An isoleucine on a helix of the ribonuclease P protein component from Candidatus Nealsonbacteria offers a hydrophobic foothold among polar and charged neighbors. This protein is the target, and the binder is a 113-residue nanobody. All structures and effects on binding described here are computed predictions, not measurements.

Target sequence: MLPKINRLKKKKDFEHVLKQGRGLKDGFLSLKFAQNGRDSTRFGFVVGRKVSSKAVIRNKIKRRLRELARVRLGEIKKGFDVVVVAGKGAGVENKEATATIFNHLIIKLLN

Starting nanobody: DVQLQASGGGSVQAGGSLRLSCVASQNNISNWVFGWYRQVPGSQRERVALIDIGLTSYAGSVEGRFTISRDNAKNSIYLQMNNLKPEDSAVYYCRAMHVNDYWGQGTQVTVSS

Computed backbone of the complex, before any changes:
């Protein structure tokens, strides 16, 4: 489970990162990120309805992405708000591809 | 499961060079992220270098002296270490990052002044 201090919660903070942040994209994942002025990095996850119309499926994909971020948290640069956006292709059957693509993107934020 | 075999460590005088190798037990891992890490007794492992498809990154302390590379045909990752310093002495580990993380057993590098 991602620690509470590392969770991006407020809608306005999501919108700020998505609108004003830097973007990286690889396959069906995107990272948007911006400096936040804090001592910790916070993560938010967005799974679009194009991935699945079923909320249960979208929530399963969000949990998968949260776990990928959690296990690398100690290696990630501090002081950023990061939004991970999953698009078409991020289905539950693509666990290995999701991990591969996430790792390719996140290495740009590692210490 | 992927097994990683690290080798190429040894003793060298300051200013010398070593080339570390890490061989993976499986093919078709060319799109995985690989790295070299090092550890001195009593400290946490520190990142030395990372490589993915077409991108490399280095710790500041080794930049300009160390080069990570890969040979997909040999399922191998290399670390060329030039201008070695006593503070580079450590056990060096290779790492593969996928759904799970895989670690090699390590190879000792000792740099004498």
């Amino acid at each position: 489970m991602l620690p509470k201090i590392n969770r991006l919660k407020k809608k306005k903070d999501f919108e700020h990162v998505l609108k004003q942040g830097r973007g990286l994209k690889d396959g069906f994942l995107s990272l948007k990120f911006a400096q936040n002025g804090r001592d910790s990095t916070r993560f938010g996850f967005v799974v679009g309805r194009k991935v699945s119309s079923k909320a249960v499926i979208r929530n399963k994909i969000k949990r998968r992405l949260r776990e990928l971020a959690r296990v690398r948290l100690g290696e990630i640069k501090k002081g950023f708000d990061v939004v991970v956006v999953a698009g078409k292709g991020a289905g539950v059957e693509n666990k290995e591809a999701t991990a591969t693509i996430f790792n390719h993107l996140i290495i740009k934020l590692l210490n | 499961d992927v097994q990683l075999q690290a080798s190429g460590g040894g003793s060298v005088q300051a200013g010398g060079s070593l080339r570390l190798s890490c061989v993976a037990s499986q093919n078709n891992i060319s799109n995985w992220v690989f790295g070299w890490y090092r550890q001195v007794p009593g400290s946490q492992r520190e990142r030395v270098a990372l490589i993915d498809i077409g991108l490399t990154s280095y710790a500041g302390s080794v930049e300009g002296r160390f080069t990570i590379s890969r040979d997909n045909a040999k399922n191998s990752i290399y670390l060329q270490m030039n201008n070695l310093k006593p503070e580079d002495s450590a056990v060096y580990y290779c790492r593969a990052m996928h759904v799970n993380d895989y670690w090699g057993q390590g190879t000792q590098v000792t740099v004498s002044s």

Numbering runs sequentially along each chain and follows no antibody scheme. At the start, the isoleucine, target I107, meets binder V33 in CDR1 and L50 and D52 in CDR2. CDR3 lies against target K95, E96, A99 and T100, and forms salt bridges from its R95 to target E75 and from its D101 to target R72. Each round alters the best design so far, and only swaps that improve on it are carried forward.

## Round 1: N31→H + V99→D

Here N31→H + V99→D is examined, and predicted binding is diminished. Beforehand, binder N31 contacts target T100 and H104, while V99 in CDR3 rests against target K95, E96 and A99. The variant cannot be placed reliably. A carboxylate near target E96 may be unfavorable, but neither swap is tested alone.

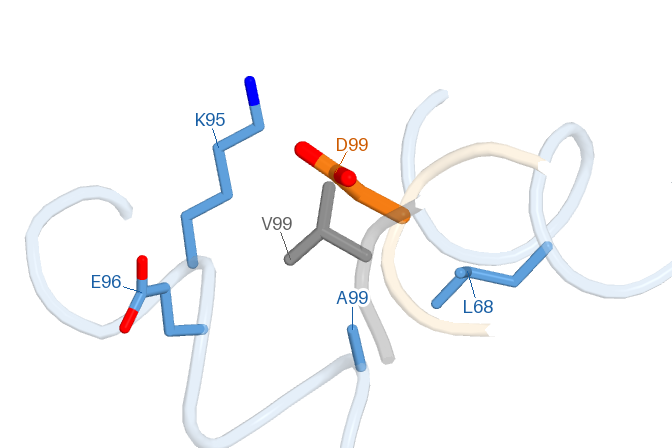
V99→D beside target L68, K95, E96 and A99, with the old side chain in gray, the new one in orange and target residues in blue. Dashes in these pictures mark polar contacts in a single prediction; the discussion ignores those that don't recur across predictions.

## Round 2: D52→S

The D52→S variant is predicted to be the far stronger binder and becomes the best design so far. The CDR2 aspartate presses against target I107, whereas serine only grazes target H104 and I107. Elsewhere, framework R47 gains a salt bridge to target E75, and binder Y37 settles against the same glutamate. Removing a charge from beside a hydrophobic side chain probably lowers the cost of excluding water.

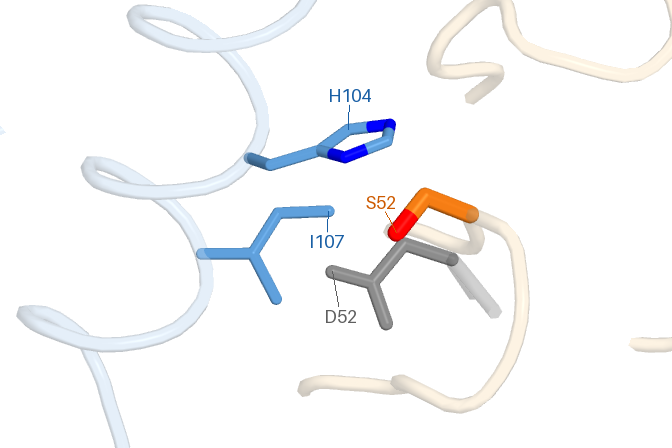
D52→S with target H104 and I107.

## Round 3: W32→Y

Under W32→Y, computed affinity goes down sharply. The CDR1 tryptophan has no lasting target contact, and tyrosine only brushes target H104. CDR2 gains contacts, but binder Y37 and R47 lose their hydrogen bond and salt bridge to target E75. The tryptophan may therefore support the loop shape that seats the nanobody.

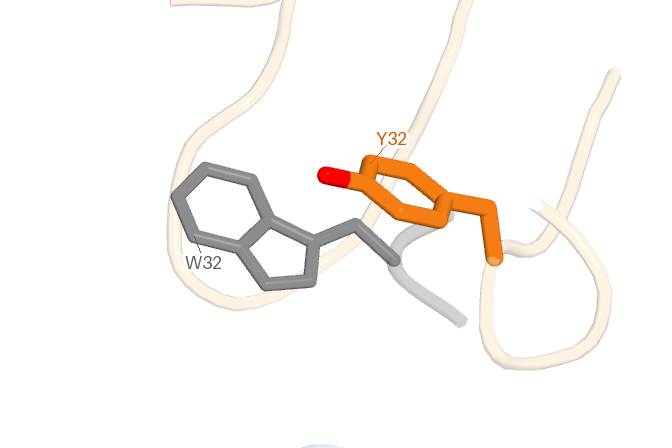
W32→Y, with no target residue near enough to draw.

## Round 4: L50→T + D101→N

Predicted affinity following L50→T + D101→N turns out much lower. The nanobody docks differently: its residue 50 leaves target I107 for T100 and H104, and its residue 101 trades the salt bridge with target R72 for contacts with target N94 and E96. Losing either the hydrophobic contact or the charge pair could be responsible.

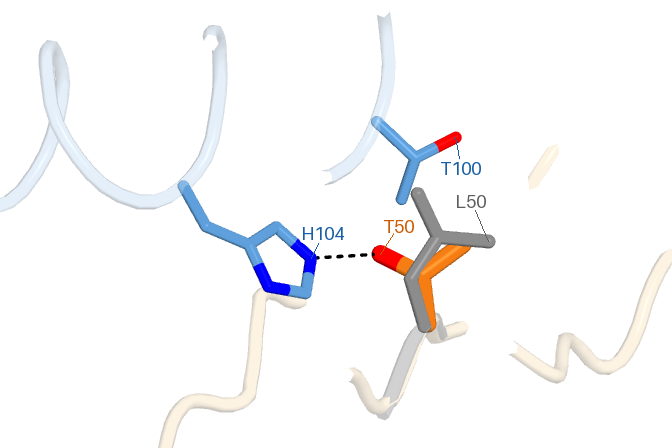
L50→T with target T100 and H104, the old binder laid onto the new pose.

## Round 5: F34→L + S52→D

This round examines F34→L + S52→D, which diminishes modelled binding. Binder residue 34 has no persistent target contact in either form. The restored aspartate lies against target H104 and I107, and the salt bridge from binder R47 to target E75 disappears. This agrees with round 2, although F34→L may contribute.

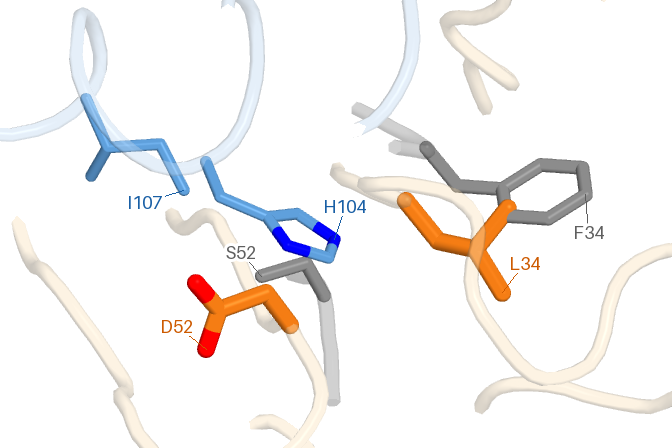
S52→D and F34→L with target H104 and I107.

## Round 6: N31→F + L55→K

The N31→F + L55→K variant is predicted to be neither clearly stronger nor weaker, and is not kept. Phenylalanine preserves the contact with target T100 and the backbone hydrogen bond to target H104, a bond that needs no particular side chain. Lysine gives up the leucine's contacts with target I107 and K108, with no evident net cost in this pairing.

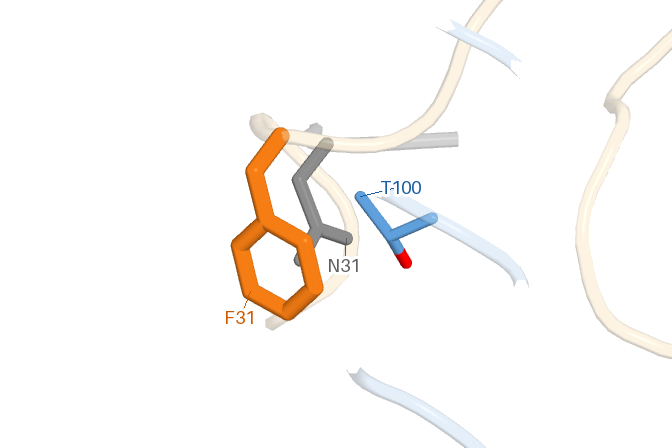
N31→F beside target T100.

## Round 7: V33→L + N100→T

Under V33→L + N100→T, predicted affinity goes up, and both swaps are carried forward. Leucine meets target N103 and I107 as valine does, while binder residue 100 in CDR3 stays without a regular partner. Binder S52 closes on target I107, and the backbone of binder I53 gains a hydrogen bond to target H104. The longer leucine may fill the interface better, though its share is not isolated.

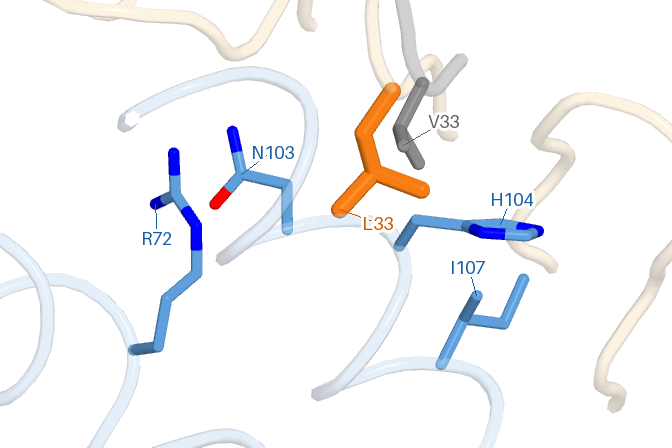
V33→L among target R72, N103, H104 and I107.

## Round 8: L33→Y + M97→E + V99→G

Computed affinity following L33→Y + M97→E + V99→G turns out far lower. In the parent, binder L33 meets target N103 and I107, binder M97 lies along target R72, and binder V99 covers target K95, E96 and A99. No dependable arrangement emerges for the variant, so added bulk, new charge and lost packing all remain possible causes.

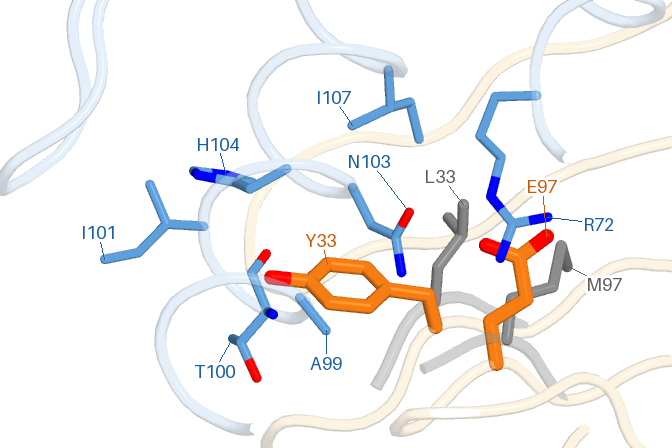
L33→Y and M97→E laid onto the earlier pose, with target residues including R72, N103 and I107.

## Round 9: L55→I + H98→Y

Here L55→I + H98→Y is examined, and predicted binding is essentially unaffected. Isoleucine retains the contacts with target I107 and K108. In CDR3, tyrosine loses the histidine's hydrogen bonds to target E96 and T100 but bonds through its backbone to target N103. These changes may offset each other, and the pair is set aside.

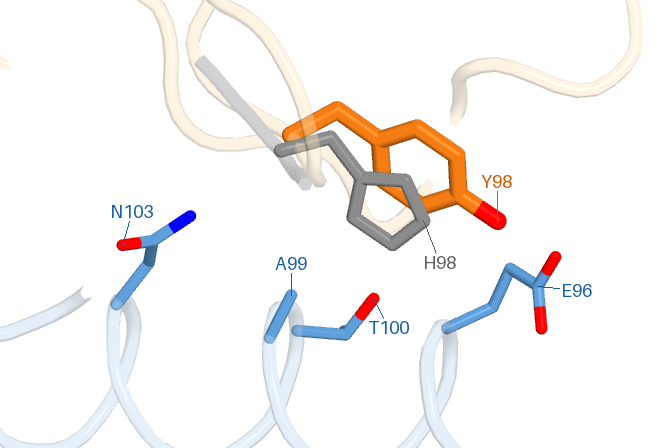
H98→Y with target E96, A99, T100 and N103.

## Round 10: I51→L

The I51→L variant is predicted to be much the weaker binder. Binder I51 in CDR2 only skims target I107, yet with leucine there the nanobody has no reliable placement. The contacts do not explain so large an effect.

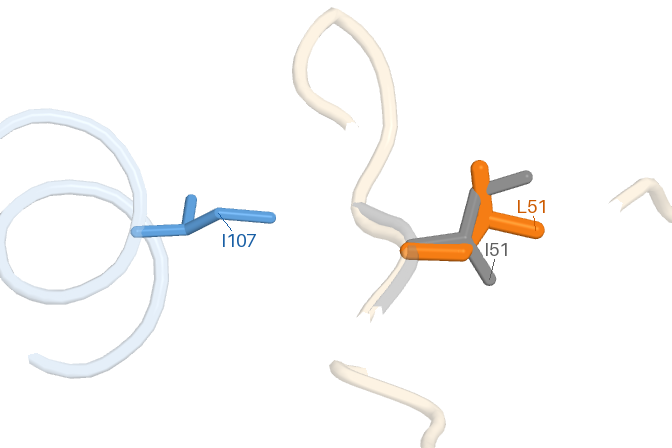
I51→L laid onto the earlier pose, beside target I107.

## Round 11: I51→Y

Under I51→Y, modelled affinity holds about steady, and isoleucine stays. Tyrosine makes the same marginal contact with target I107. Tolerance of this large ring argues against a simple size limit as the reason for the leucine result.

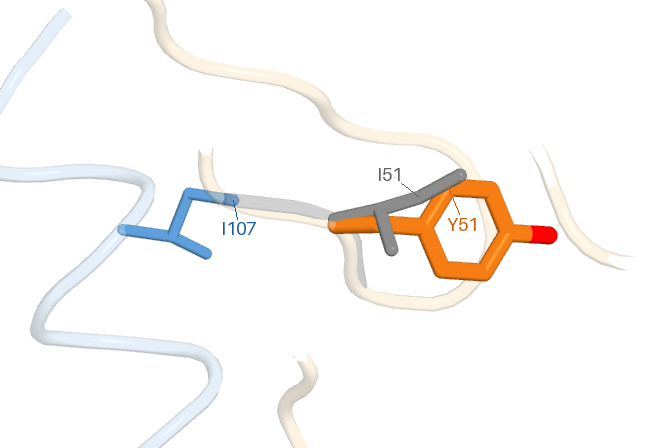
I51→Y beside target I107.

## Round 12: L55→V + S57→L

Predicted affinity following L55→V + S57→L turns out roughly unchanged, so neither swap is kept. The shorter valine holds target I107 but no longer reaches K108, and binder residue 57 shifts from target I107 to L110. Binder R47 gains hydrogen bonds to target N111 while losing its bond to the backbone of target E75, which suggests an even trade.

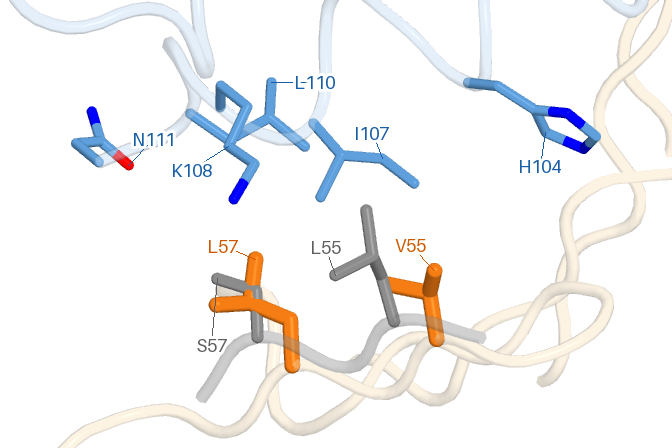
L55→V and S57→L with target H104, I107, K108, L110 and N111.

## Round 13: I53→L + L55→F

This round examines I53→L + L55→F, and computed binding is diminished. Binder residue 53 loses its backbone hydrogen bond to target H104, while phenylalanine keeps the leucine's contacts with target I107 and K108. A shift in the CDR2 backbone is plausible, and either swap could cause it.

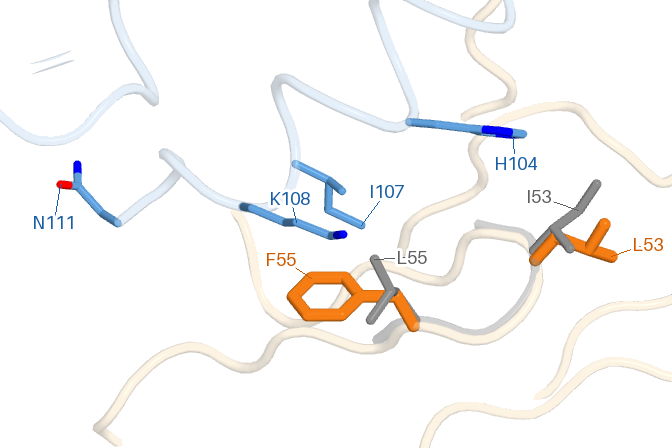
L55→F and I53→L with target H104, I107, K108 and N111.

## Round 14: L33→F

The L33→F variant is the far weaker binder in the prediction. The ring still meets target N103 and I107 and also reaches H104, but binder N31, S52 and I53 lose interactions with target T100, I107 and H104, respectively. A rigid aromatic group here appears to wedge its neighbors away from the helix.

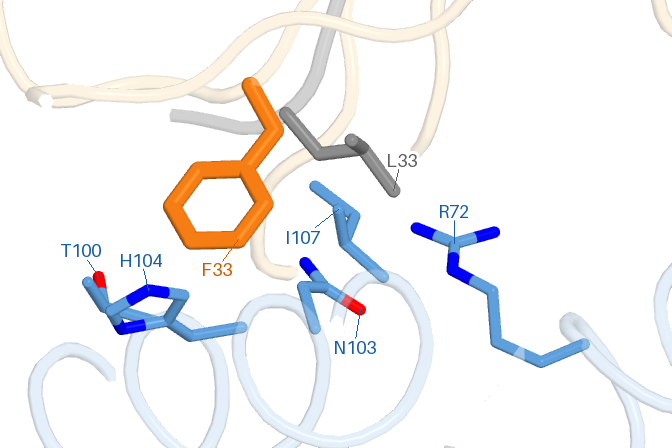
L33→F among target R72, T100, N103, H104 and I107.

## Round 15: L50→G + S57→R

Under L50→G + S57→R, expected affinity goes down. Glycine removes a side chain in light contact with target I107 and L110. Arginine keeps the serine's contact with target I107 and bonds to the backbone of target L110, but brings positive charge near target K77. Binder R47 also loses its salt bridge to target E75, so electrostatics may contribute to the decline.

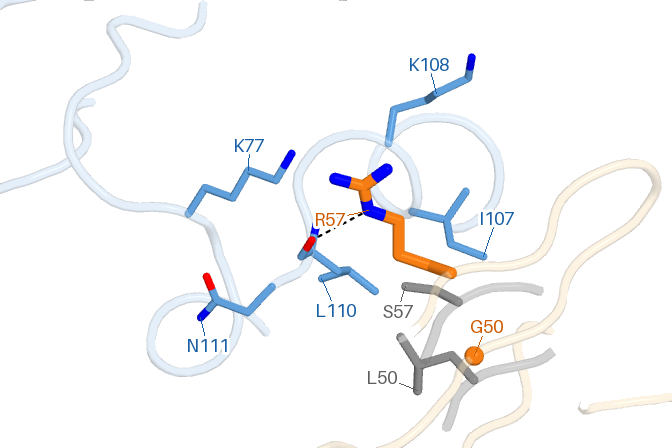
S57→R and L50→G with target K77, I107, K108, L110 and N111.

## Round 16: S52→F + V99→I

Predicted affinity following S52→F + V99→I turns out higher, giving a new best design so far. Where serine meets only target I107, phenylalanine spans target T100, N103, H104 and I107 on successive helical turns. Isoleucine keeps only target K95 among the valine's partners, while binder R95 and M97 gain contacts with target V71. Broad coverage by the uncharged ring is a likely benefit, although the swaps are not separated.

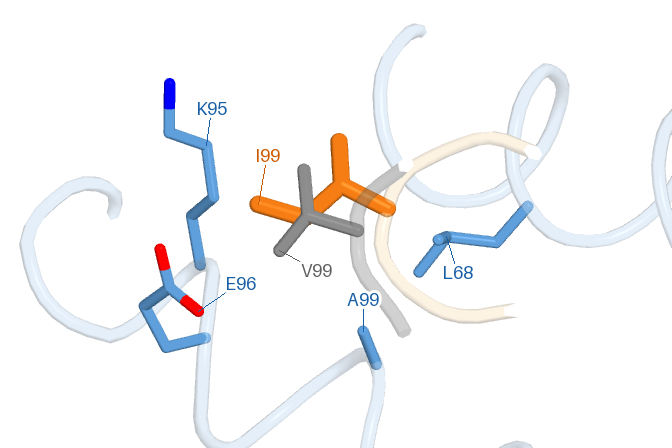
V99→I with target L68, K95, E96 and A99.

## Round 17: N31→G + L55→I + S57→N

Here N31→G + L55→I + S57→N is examined; modelled binding is enhanced, and all three swaps are kept. Binder residue 31 exchanges its contacts with target T100 for a backbone hydrogen bond to target N103, and isoleucine, like leucine, rests on target I107. Asparagine hydrogen-bonds to target N111, which serine only brushes. Glycine's flexibility and the amide's longer reach may both help.

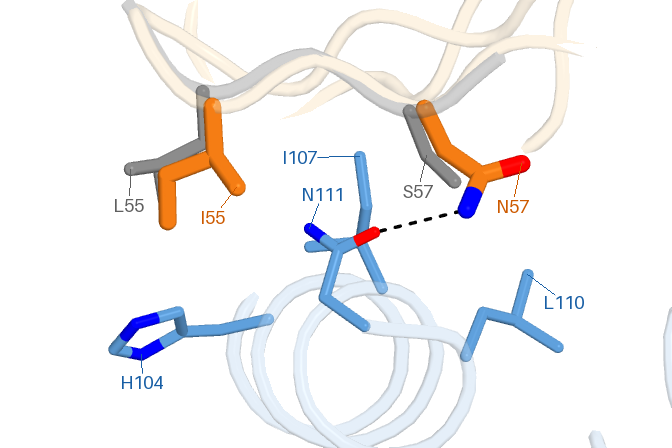
L55→I and S57→N with target H104, I107, L110 and N111.

## Round 18: F52→H

The F52→H variant is predicted to be the weaker binder. Histidine retains target N103, H104 and I107 but loses T100, and binder T56 and N57 lose their hydrogen bonds to target N111. The smaller, more polar ring probably covers this helical face less well.

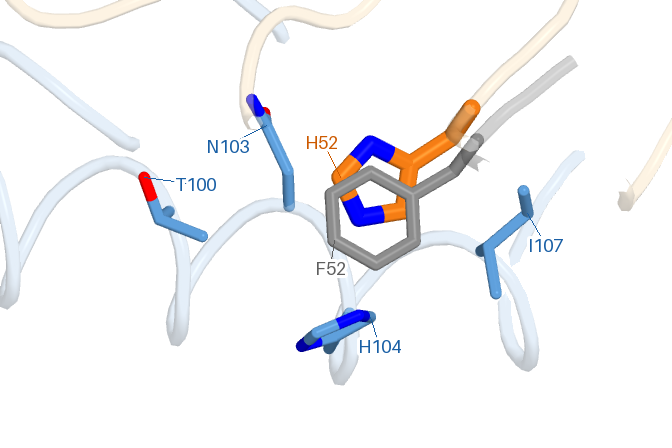
F52→H with target T100, N103, H104 and I107.

## Round 19: L33→S + N57→D

Under L33→S + N57→D, computed affinity falls steeply. In the parent, binder L33 lies against target N103 and binder N57 bonds to target N111; the variant yields no trustworthy complex. Serine removes nonpolar bulk, and aspartate replaces a hydrogen-bond donor with a negative charge. Either change could be at fault.

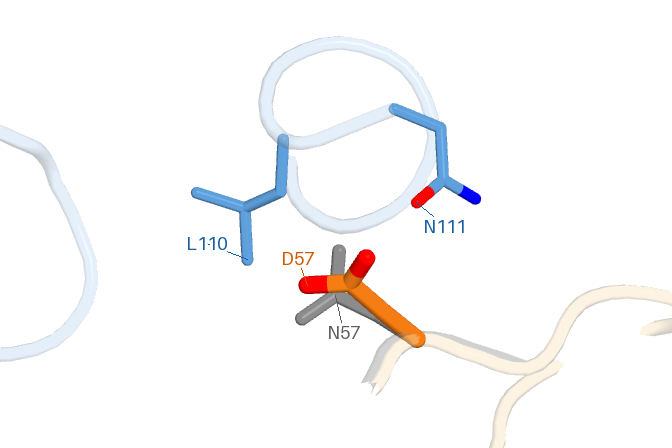
N57→D laid onto the earlier pose, with target L110 and N111.

## What the predictions favor

The best design overall comes from round 17 and is predicted to bind far better than the start. It carries N31→G + V33→L + D52→F + L55→I + S57→N + V99→I + N100→T, and its interface is modelled with confidence.

Final nanobody: DVQLQASGGGSVQAGGSLRLSCVASQNNISGWLFGWYRQVPGSQRERVALIFIGITNYAGSVEGRFTISRDNAKNSIYLQMNNLKPEDSAVYYCRAMHITDYWGQGTQVTVSS

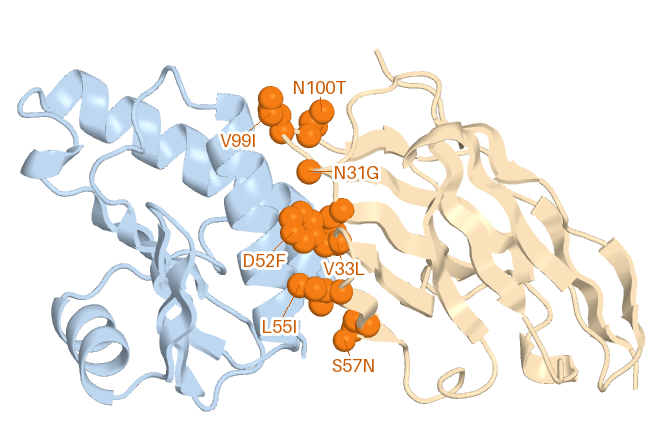
The whole final complex, with the target in pale blue, the binder in pale orange and side chains that differ from the start as orange spheres.

The predictions favor uncharged, closely fitting side chains over target T100, N103, H104 and I107. At binder position 52, serine does much better than aspartate, and phenylalanine better than histidine. Binder position 33 suits a medium aliphatic residue such as leucine, whereas position 55 appears more permissive. Hydrogen bonds border this patch, from the backbone of binder G31 to target N103 and from the neutral amide of binder N57 to target N111, although those swaps are supported only as part of a group.

On the neighboring helix, the favored design holds target E75 with the hydroxyl of binder Y37 and the positive charges of binder R47 and R95. In CDR3, nonpolar M97 covers target V71 and R72, H98 hydrogen-bonds to target E96 and T100, and aliphatic I99 lies along target K95 and E96.

The predictions argue against aspartate at binder position 52, phenylalanine at 33, and the seemingly conservative W32→Y and I51→L, both at positions with little direct target contact. With less certainty, because the evidence comes from combined swaps, they also disfavor acidic residues at binder positions 57, 97 and 99, positive charge near target K77, and shrinking binder L33 or L50.